# Side-chain edits in a minibinder against Rhodopseudomonas palustris acylphosphatase

The surface covered by the binder on acylphosphatase from Rhodopseudomonas palustris comprised the exposed face of a helix, the glycine-rich loop leading into it, a second loop, and strand and loop residues near the C terminus. It combined small and bulky nonpolar side chains with several charged groups.

Target sequence: MSTTIRQVMVRGRVQGVGYRAWLAMTAEAQGLEGWVRNRRDGSVEALLAGRETVVAEMISRCRTGPSAAHVDEVIVEEAGQDALNLRYAGERFSILSTL

Starting minibinder, 91 residues: SRLEERHAGRLYLLVFRYLYAAAQGDRRAMEEVAKEILEVLRRAGFEGEAEAVLERIERLLEENPNITEEQLEEHANEIMAEALRFLEAAR

Co-folded model of the target and the binder:
């Protein structure tokens, strides 16, 4: 079983609506590792790492997001293990500073 | 020094989860998250202030008994701003 790692960029009305907290909460509940942050262009960026089917399900949920969000686009790219190094020490899933 | 950014991010998540649980009426989840809030503040060096932060969150909920999911981000931001000011004054 290999670990799948995906970079996810979410566009729409997705900042100021609890998207980061919802994403982190949902991903952690499913045993995923990674991180999430706001981008200054208004998008939300996440890294999701775990079993392939669990990552795929989480990405599907990202297309809807929390009830207050309005998601216009979700862009998914493959990522490498080194992308996980952005996490804070001792955290499996981090909320990072706005980039 | 102030609350380090990594602890602030974790605290924000925990505050949001606490308010989310309150909006769902899930008292068991609220109790579990409250313990995590106290622990993150203890690990950040603010054990003496941790109960006061939790008490402010609980007071906000008493003042907003019908808090909705749409209000969670706004209230979480209010709590975080107040908590950060309180913790800064304590140092």
């Amino acid at each position: 079983m290999s670990t799948t790692i995906r970079q996810v960029m979410v566009r729409g009305r997705v900042q100021g609506v609890g998207y980061r907290a919802w994403l982190a909460m949902t991903a952690e509940a499913q045993g995923l590792e990674g991180w999430v942050r706001n981008r200054r262009d208004g998008s939300v960026e996440a890294l999701l790492a775990g079993r392939e089917t669990v990552v795929a399900e989480m990405i599907s949920r990202c297309r809807t997001g929390p009830s207050a969000a309005h998601v216009d686009e979700v862009i998914v790219e493959e990522a490498g293990q080194d992308a996980l190094n952005l996490r804070y020490a001792g955290e499996r899933f981090s909320i990072l500073s706005t980039l | 020094s102030r609350l380090e950014e990594r602890h602030a991010g974790r605290l924000y998540l925990l505050v949001f989860r606490y308010l989310y649980a309150a909006a769902q009426g899930d008292r068991r989840a609220m109790e579990e998250v409250a313990k995590e809030i106290l622990e993150v503040l203890r690990r950040a060096g603010f054990e003496g202030e941790a109960e006061a932060v939790l008490e402010r969150i609980e007071r906000l909920l008493e003042e907003n008994p019908n808090i909705t999911e749409e209000q969670l981000e706004e209230h979480a931001n209010e709590i975080m701003a107040e908590a950060l000011r309180f913790l800064e004054a304590a140092r």

All structures and binding effects described here were predicted computationally rather than measured. Each mutant was built on the best design so far, called the reference, and compared with it.

## L13W/E73Y

When L13W/E73Y was introduced, the predicted verdict for binding was impairment. The edits put large aromatic rings in place of the binder's Leu13, in helix 1, and Glu73, in helix 4. Neither the starting design nor the mutant could be placed reliably on the target, so contacts offered no explanation, and the effects of the two edits could not be separated. Both were discarded.

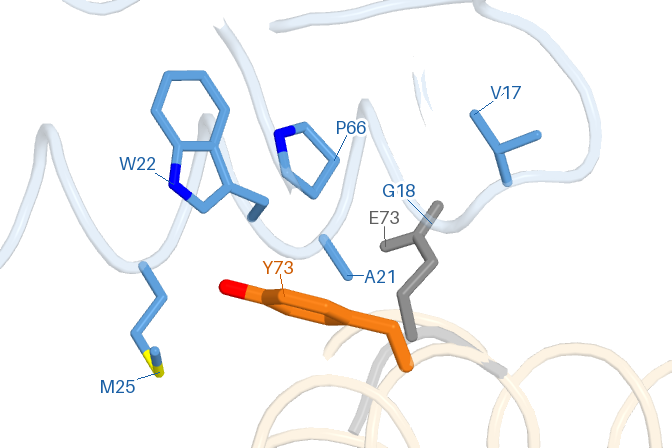
E73Y, with the old binder laid onto the new pose, showing the old side chain in gray, the new one in orange and target Val17, Gly18, Ala21, Trp22, Met25 and Pro66 in blue. Dashes in these pictures mark polar contacts in a single prediction; only those that persist from model to model count as bonds in the text.

## L38R

L38R made the binder bind the target better in the prediction. The mutant adopted a defined pose, although its Arg38, in helix 2, made no lasting contact with the target. Exchanging leucine for a charged side chain may therefore have acted through the binder's own fold or surface. This mutant became the reference.

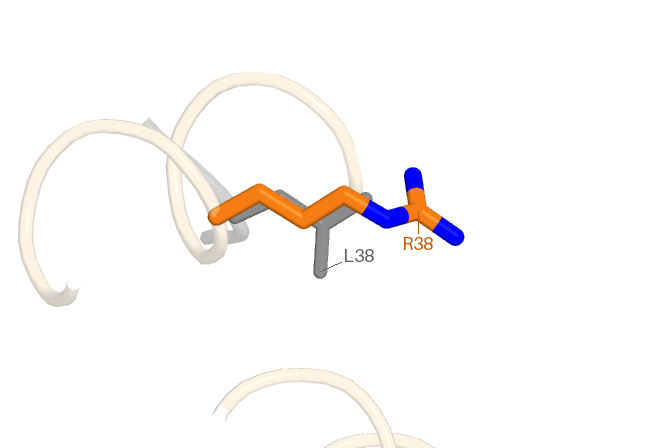
L38R, with no target residue near enough to be drawn.

## R17Y

Relative to the reference, R17Y was predicted to be highly detrimental to binding. The binder's Arg17, in helix 1, had rested against target Met25, whereas the mutant had no dependable binding mode. A flexible side chain can mould itself around a methionine, and a rigid ring presumably fitted this spot less well. Arg17 was retained.

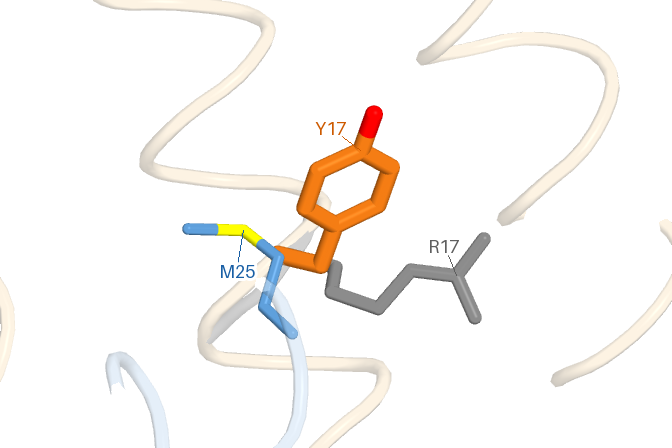
R17Y beside target Met25, with the mutant laid onto the reference pose.

## K35R

With K35R, the complex was expected to form about as readily as before. Neither lysine nor arginine at this position in binder helix 2 engaged the target persistently, and the exchange preserved the positive charge. The edit was not carried forward.

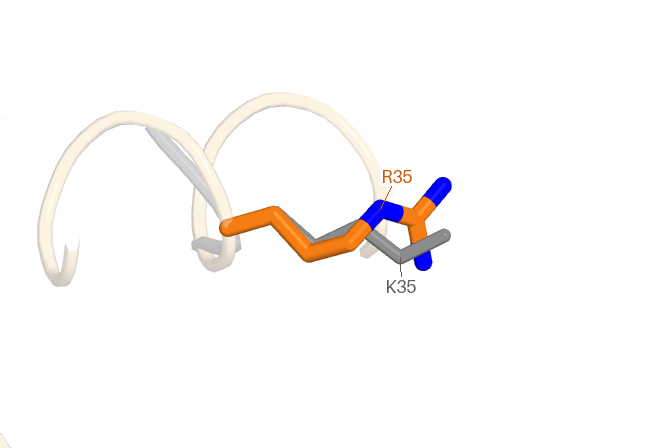
K35R, with no target residue within drawing distance.

## R6I

For the R6I mutant, predicted binding deteriorated sharply. Arg6 of binder helix 1 had lain against target Tyr88, and with isoleucine the binder lost its defined placement. Isoleucine is shorter, uncharged and branched near the backbone, so it probably could not reproduce the way arginine lies along an aromatic ring. The reference was kept.

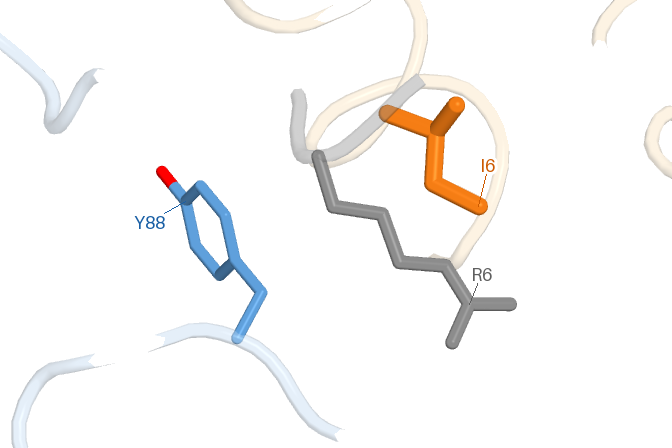
R6I beside target Tyr88, with the mutant laid onto the reference pose.

## R10L

Introducing R10L brought a computed verdict of severe impairment. The binder's Arg10, in helix 1, had formed salt bridges with target Glu28 and Glu91 and a hydrogen bond to the backbone of target Phe93, linking the target's helix to its C-terminal region. Leucine can supply none of these interactions, which likely explains why no reliable pose remained. The edit was rejected.

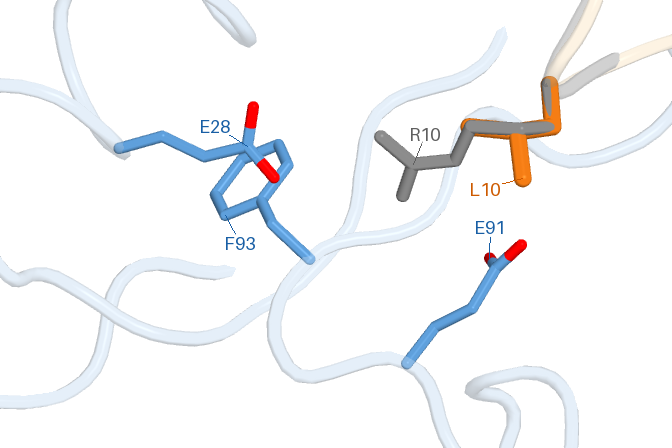
R10L among target Glu28, Glu91 and Phe93, with the mutant laid onto the reference pose.

## Y12F

Y12F made the design bind the target worse, as modelled. Tyr12 of binder helix 1 had nestled against target Arg20, Ala21 and Ile95, but the mutant's position on the target was uncertain. Because phenylalanine keeps the ring and lacks only the hydroxyl, that polar group appeared to matter, although no hydrogen bond from it to the target had been identified. Tyr12 stayed.

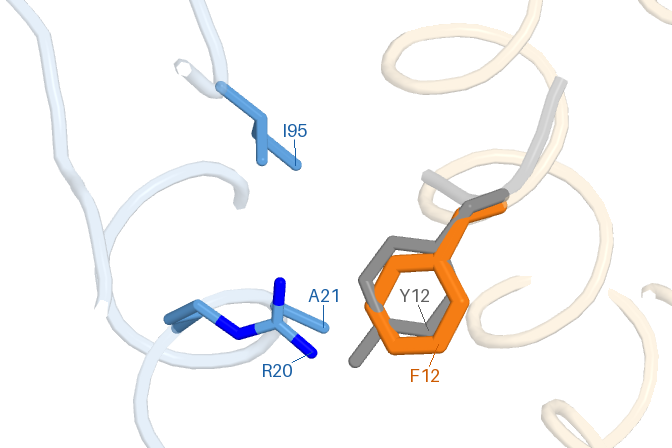
Y12F with target Arg20, Ala21 and Ile95.

## R2P/E5P

R2P/E5P was predicted to be strongly beneficial for binding relative to the reference. Binder position 2, in a loop, had no sustained target contact before or after. At position 5, early in helix 1, glutamate had hydrogen-bonded to target Ser97, while proline only grazed target Tyr88 and Ser97.

The contacts thus did not account for the gain. Proline restricts the backbone and is often well tolerated in a helix's first turn, so a stiffer N terminus was one plausible cause, though neither edit could be credited alone. The double mutant became the reference.

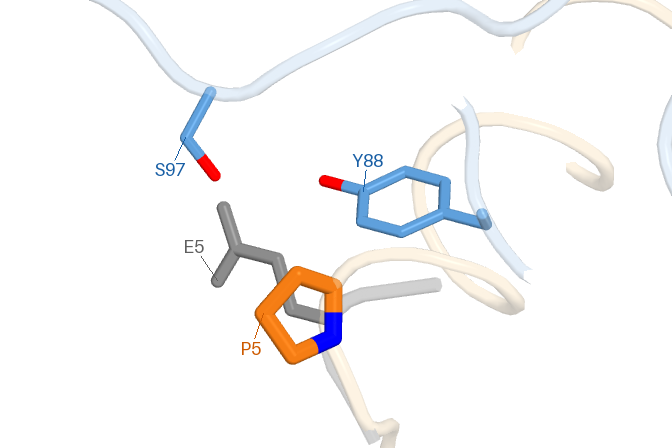
E5P with target Tyr88 and Ser97.

## R6M

After R6M, the complex was predicted to form less readily. The binder's Met6 still leaned on target Tyr88, as Arg6 had. Taken with the larger loss for isoleucine, this suggested that a long, flexible chain preserved the contact, while arginine's charge or flat guanidinium group added something more. Arg6 was kept.

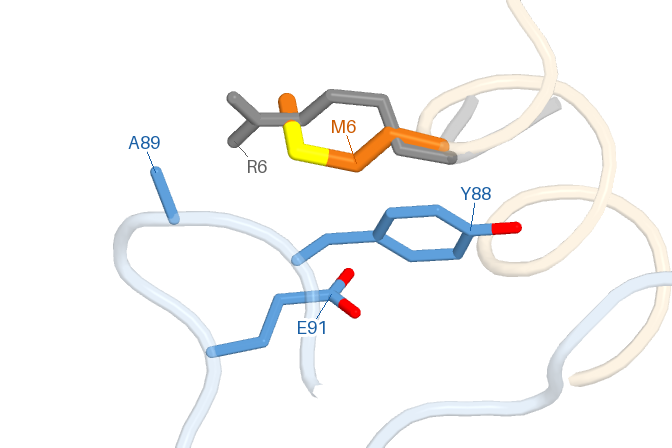
R6M with target Tyr88, Ala89 and Glu91.

## E70N

For the E70N mutant, modelled binding improved. Both glutamate and asparagine at this position in binder helix 4 hydrogen-bonded to target Ser67. The shorter, neutral amide may have made that bond at a lower cost in lost mobility and displaced water, though the contacts themselves did not distinguish the two. Asn70 entered the reference.

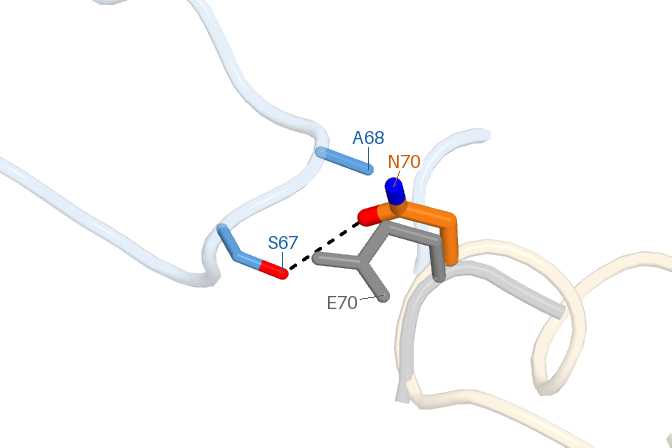
E70N with target Ser67 and Ala68.

## Y20H

With Y20H in place, the predicted verdict was impaired binding. The binder's Tyr20, in helix 1, had sat against target Met25, and histidine did the same. Its smaller, more polar ring was probably a poorer partner for the nonpolar methionine. The edit was dropped.

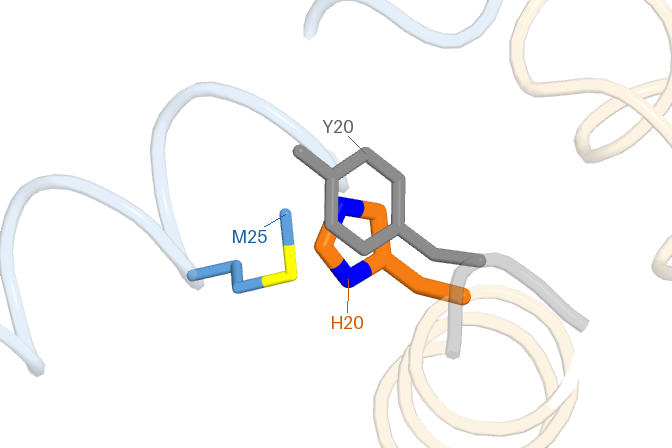
Y20H with target Met25.

## E69I

E69I made the binder bind far worse by computation. Glu69, in binder helix 4, had merely brushed target Ser67, yet the mutant had no trustworthy pose. So marginal a contact hardly explained the loss, and an effect on the helix or its polar surface was possible. The reference stood.

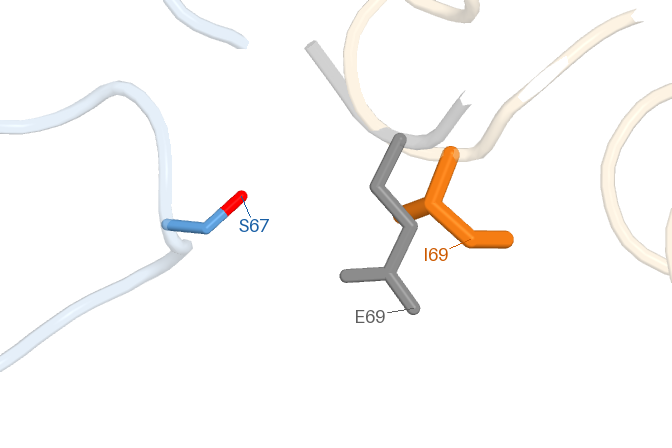
E69I with target Ser67.

## Y12M

Compared with the reference, Y12M was expected to be very detrimental to binding. The binder's Tyr12 had been in contact with target Ala21 and Ile95, and methionine left the complex without a settled arrangement. As with phenylalanine, nonpolar character alone seemed insufficient to replace tyrosine. The edit was not retained.

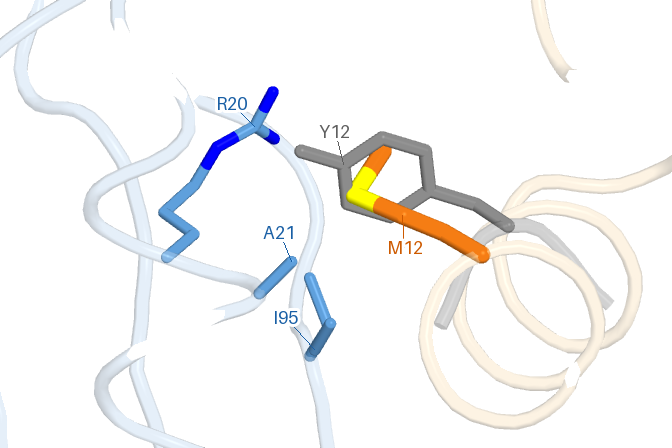
Y12M with target Arg20, Ala21 and Ile95.

## P5R

Once the binder underwent P5R, its complex was predicted to form much less readily. Arg5 skimmed target Tyr88 and Ser97 just as Pro5 had, so the contacts gave no reason. The result fitted a backbone role for proline, although a penalty specific to arginine could not be excluded. Pro5 remained.

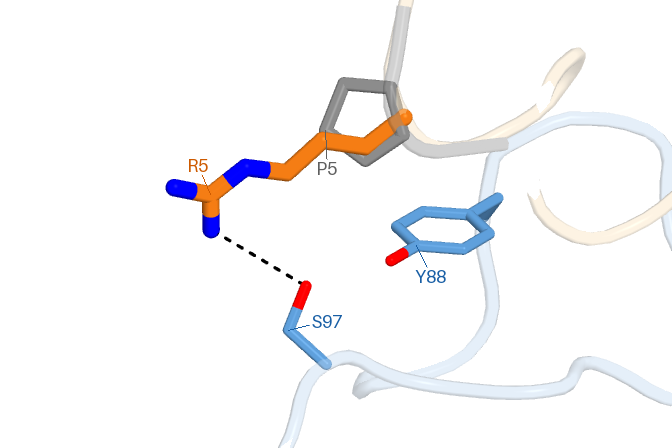
P5R with target Tyr88 and Ser97.

## A23R/N70E

For the A23R/N70E mutant, computed binding deteriorated. Binder position 23, in helix 1, had no stable target contact with either side chain. The restored Glu70 kept the hydrogen bond to target Ser67 and also met target Ala68. Elsewhere, binder Tyr12 gained contact with target Arg20, and binder Glu69 hydrogen-bonded to target Ser67.

Added contacts therefore did not guarantee a better prediction. The loss agreed with the earlier preference for Asn70, leaving the contribution of A23R unknown. Neither edit was kept.

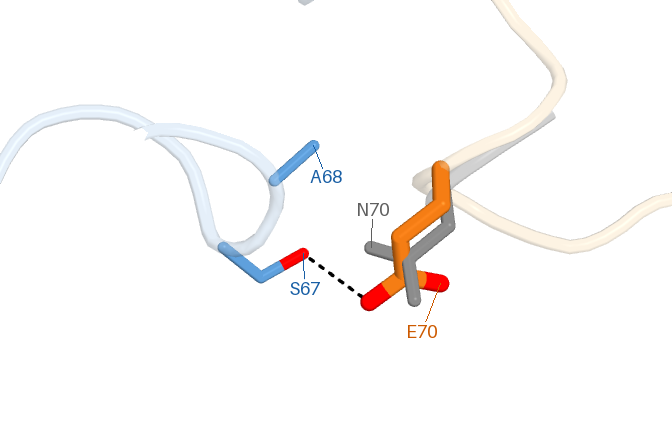
N70E with target Ser67 and Ala68.

## F16G

When F16G was introduced, the modelled verdict was a large impairment. Phe16 of binder helix 1 had covered target Gly18 and Ala21, small residues that let a ring approach the backbone closely. Glycine removed that cover and may also have loosened the helix, and the mutant could not be positioned with confidence. Phe16 was retained.

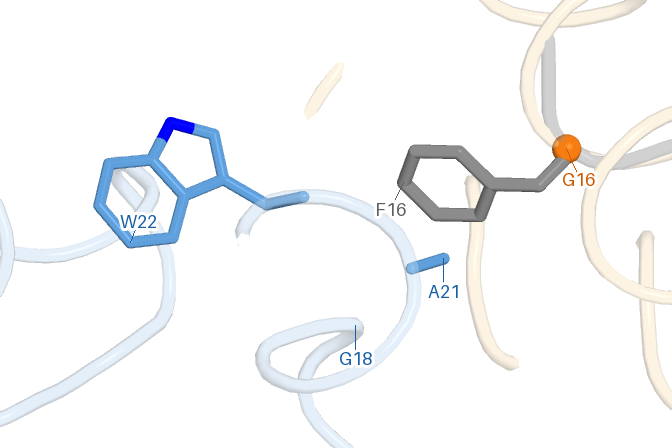
F16G near target Gly18, Ala21 and Trp22, with the mutant laid onto the reference pose.

## Y12E/N70E

Y12E/N70E was predicted to make the binder bind far worse. Its Glu12 formed a salt bridge with target Arg20 in place of tyrosine's packing against target Ala21 and Ile95. Binder Glu70 touched target Ser67 only lightly, and binder Glu73 gained a hydrogen bond to the backbone of target Gly18. The new polar interactions apparently did not repay those lost, but the damage could not be apportioned between the edits. Both were discarded.

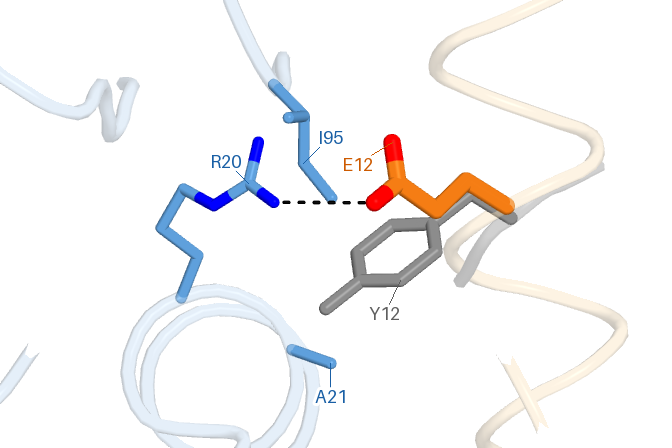
Y12E with target Arg20, Ala21 and Ile95.

## R17K

Relative to the reference, R17K was predicted to be beneficial for binding. The binder's Lys17 lay against target Met25, as arginine had, so no new contact explained the gain. Given the loss with tyrosine, a slender, flexible, positively charged chain seemed to suit the site. The edit was carried forward.

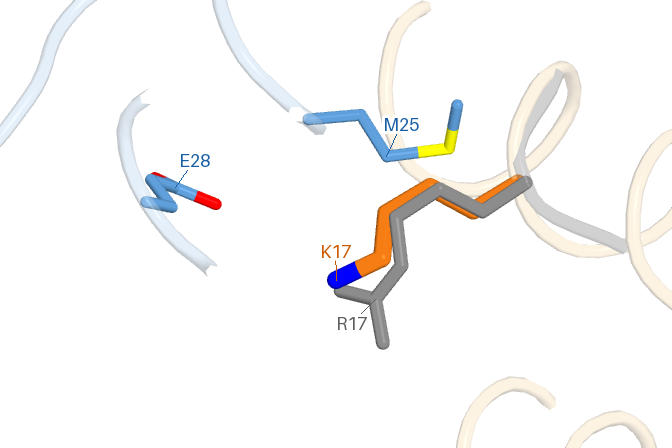
R17K with target Met25 and Glu28.

## The final design and the preferences of the target

The best design carried R2P/E5P/R17K/L38R/E70N. It was predicted to bind far better than the start, with a confidently modelled interface.

Final sequence: SPLEPRHAGRLYLLVFKYLYAAAQGDRRAMEEVAKEIREVLRRAGFEGEAEAVLERIERLLEENPNITENQLEEHANEIMAEALRFLEAAR

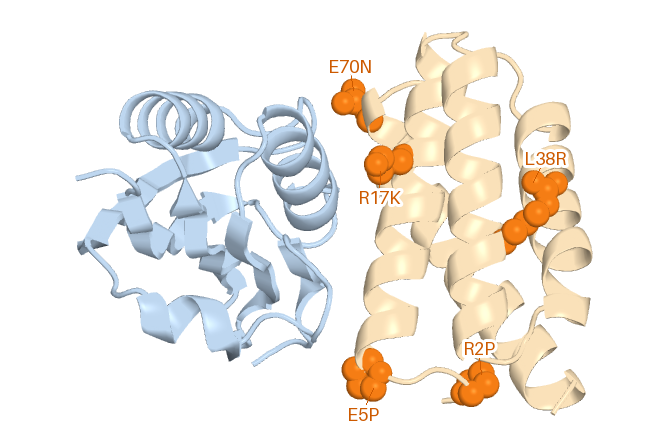
The final complex, with the target in pale blue, the binder in pale orange and side chains differing from the start as orange spheres.

The predictions favored an interface carried mainly by binder helix 1. Arg10 provided a charged anchor to target Glu28, Glu91 and the Phe93 backbone, while Arg6 lay against target Tyr88. Position 12 favored tyrosine, hydroxyl included, against target Arg20, Ala21 and Ile95, and Phe16 supplied a ring over target Gly18 and Ala21. Target Met25 was best served by binder Lys17 and Tyr20. Binder Leu13, never varied alone, met target Ala21, Ala24, Met25 and Ile95.

In helix 4, the predictions favored a neutral Asn70 hydrogen-bonding to target Ser67, with Glu73 lying along target Gly16, Val17 and Gly18. They also favored the binder's N-terminal proline pair, Arg38 and Glu69, despite little or no target contact. They disfavored nonpolar replacements for binder Arg6, Arg10 or Glu69, arginine at position 5, tyrosine at 17, paired aromatics at 13 and 73, and every tested replacement of Tyr12, Phe16 or Tyr20.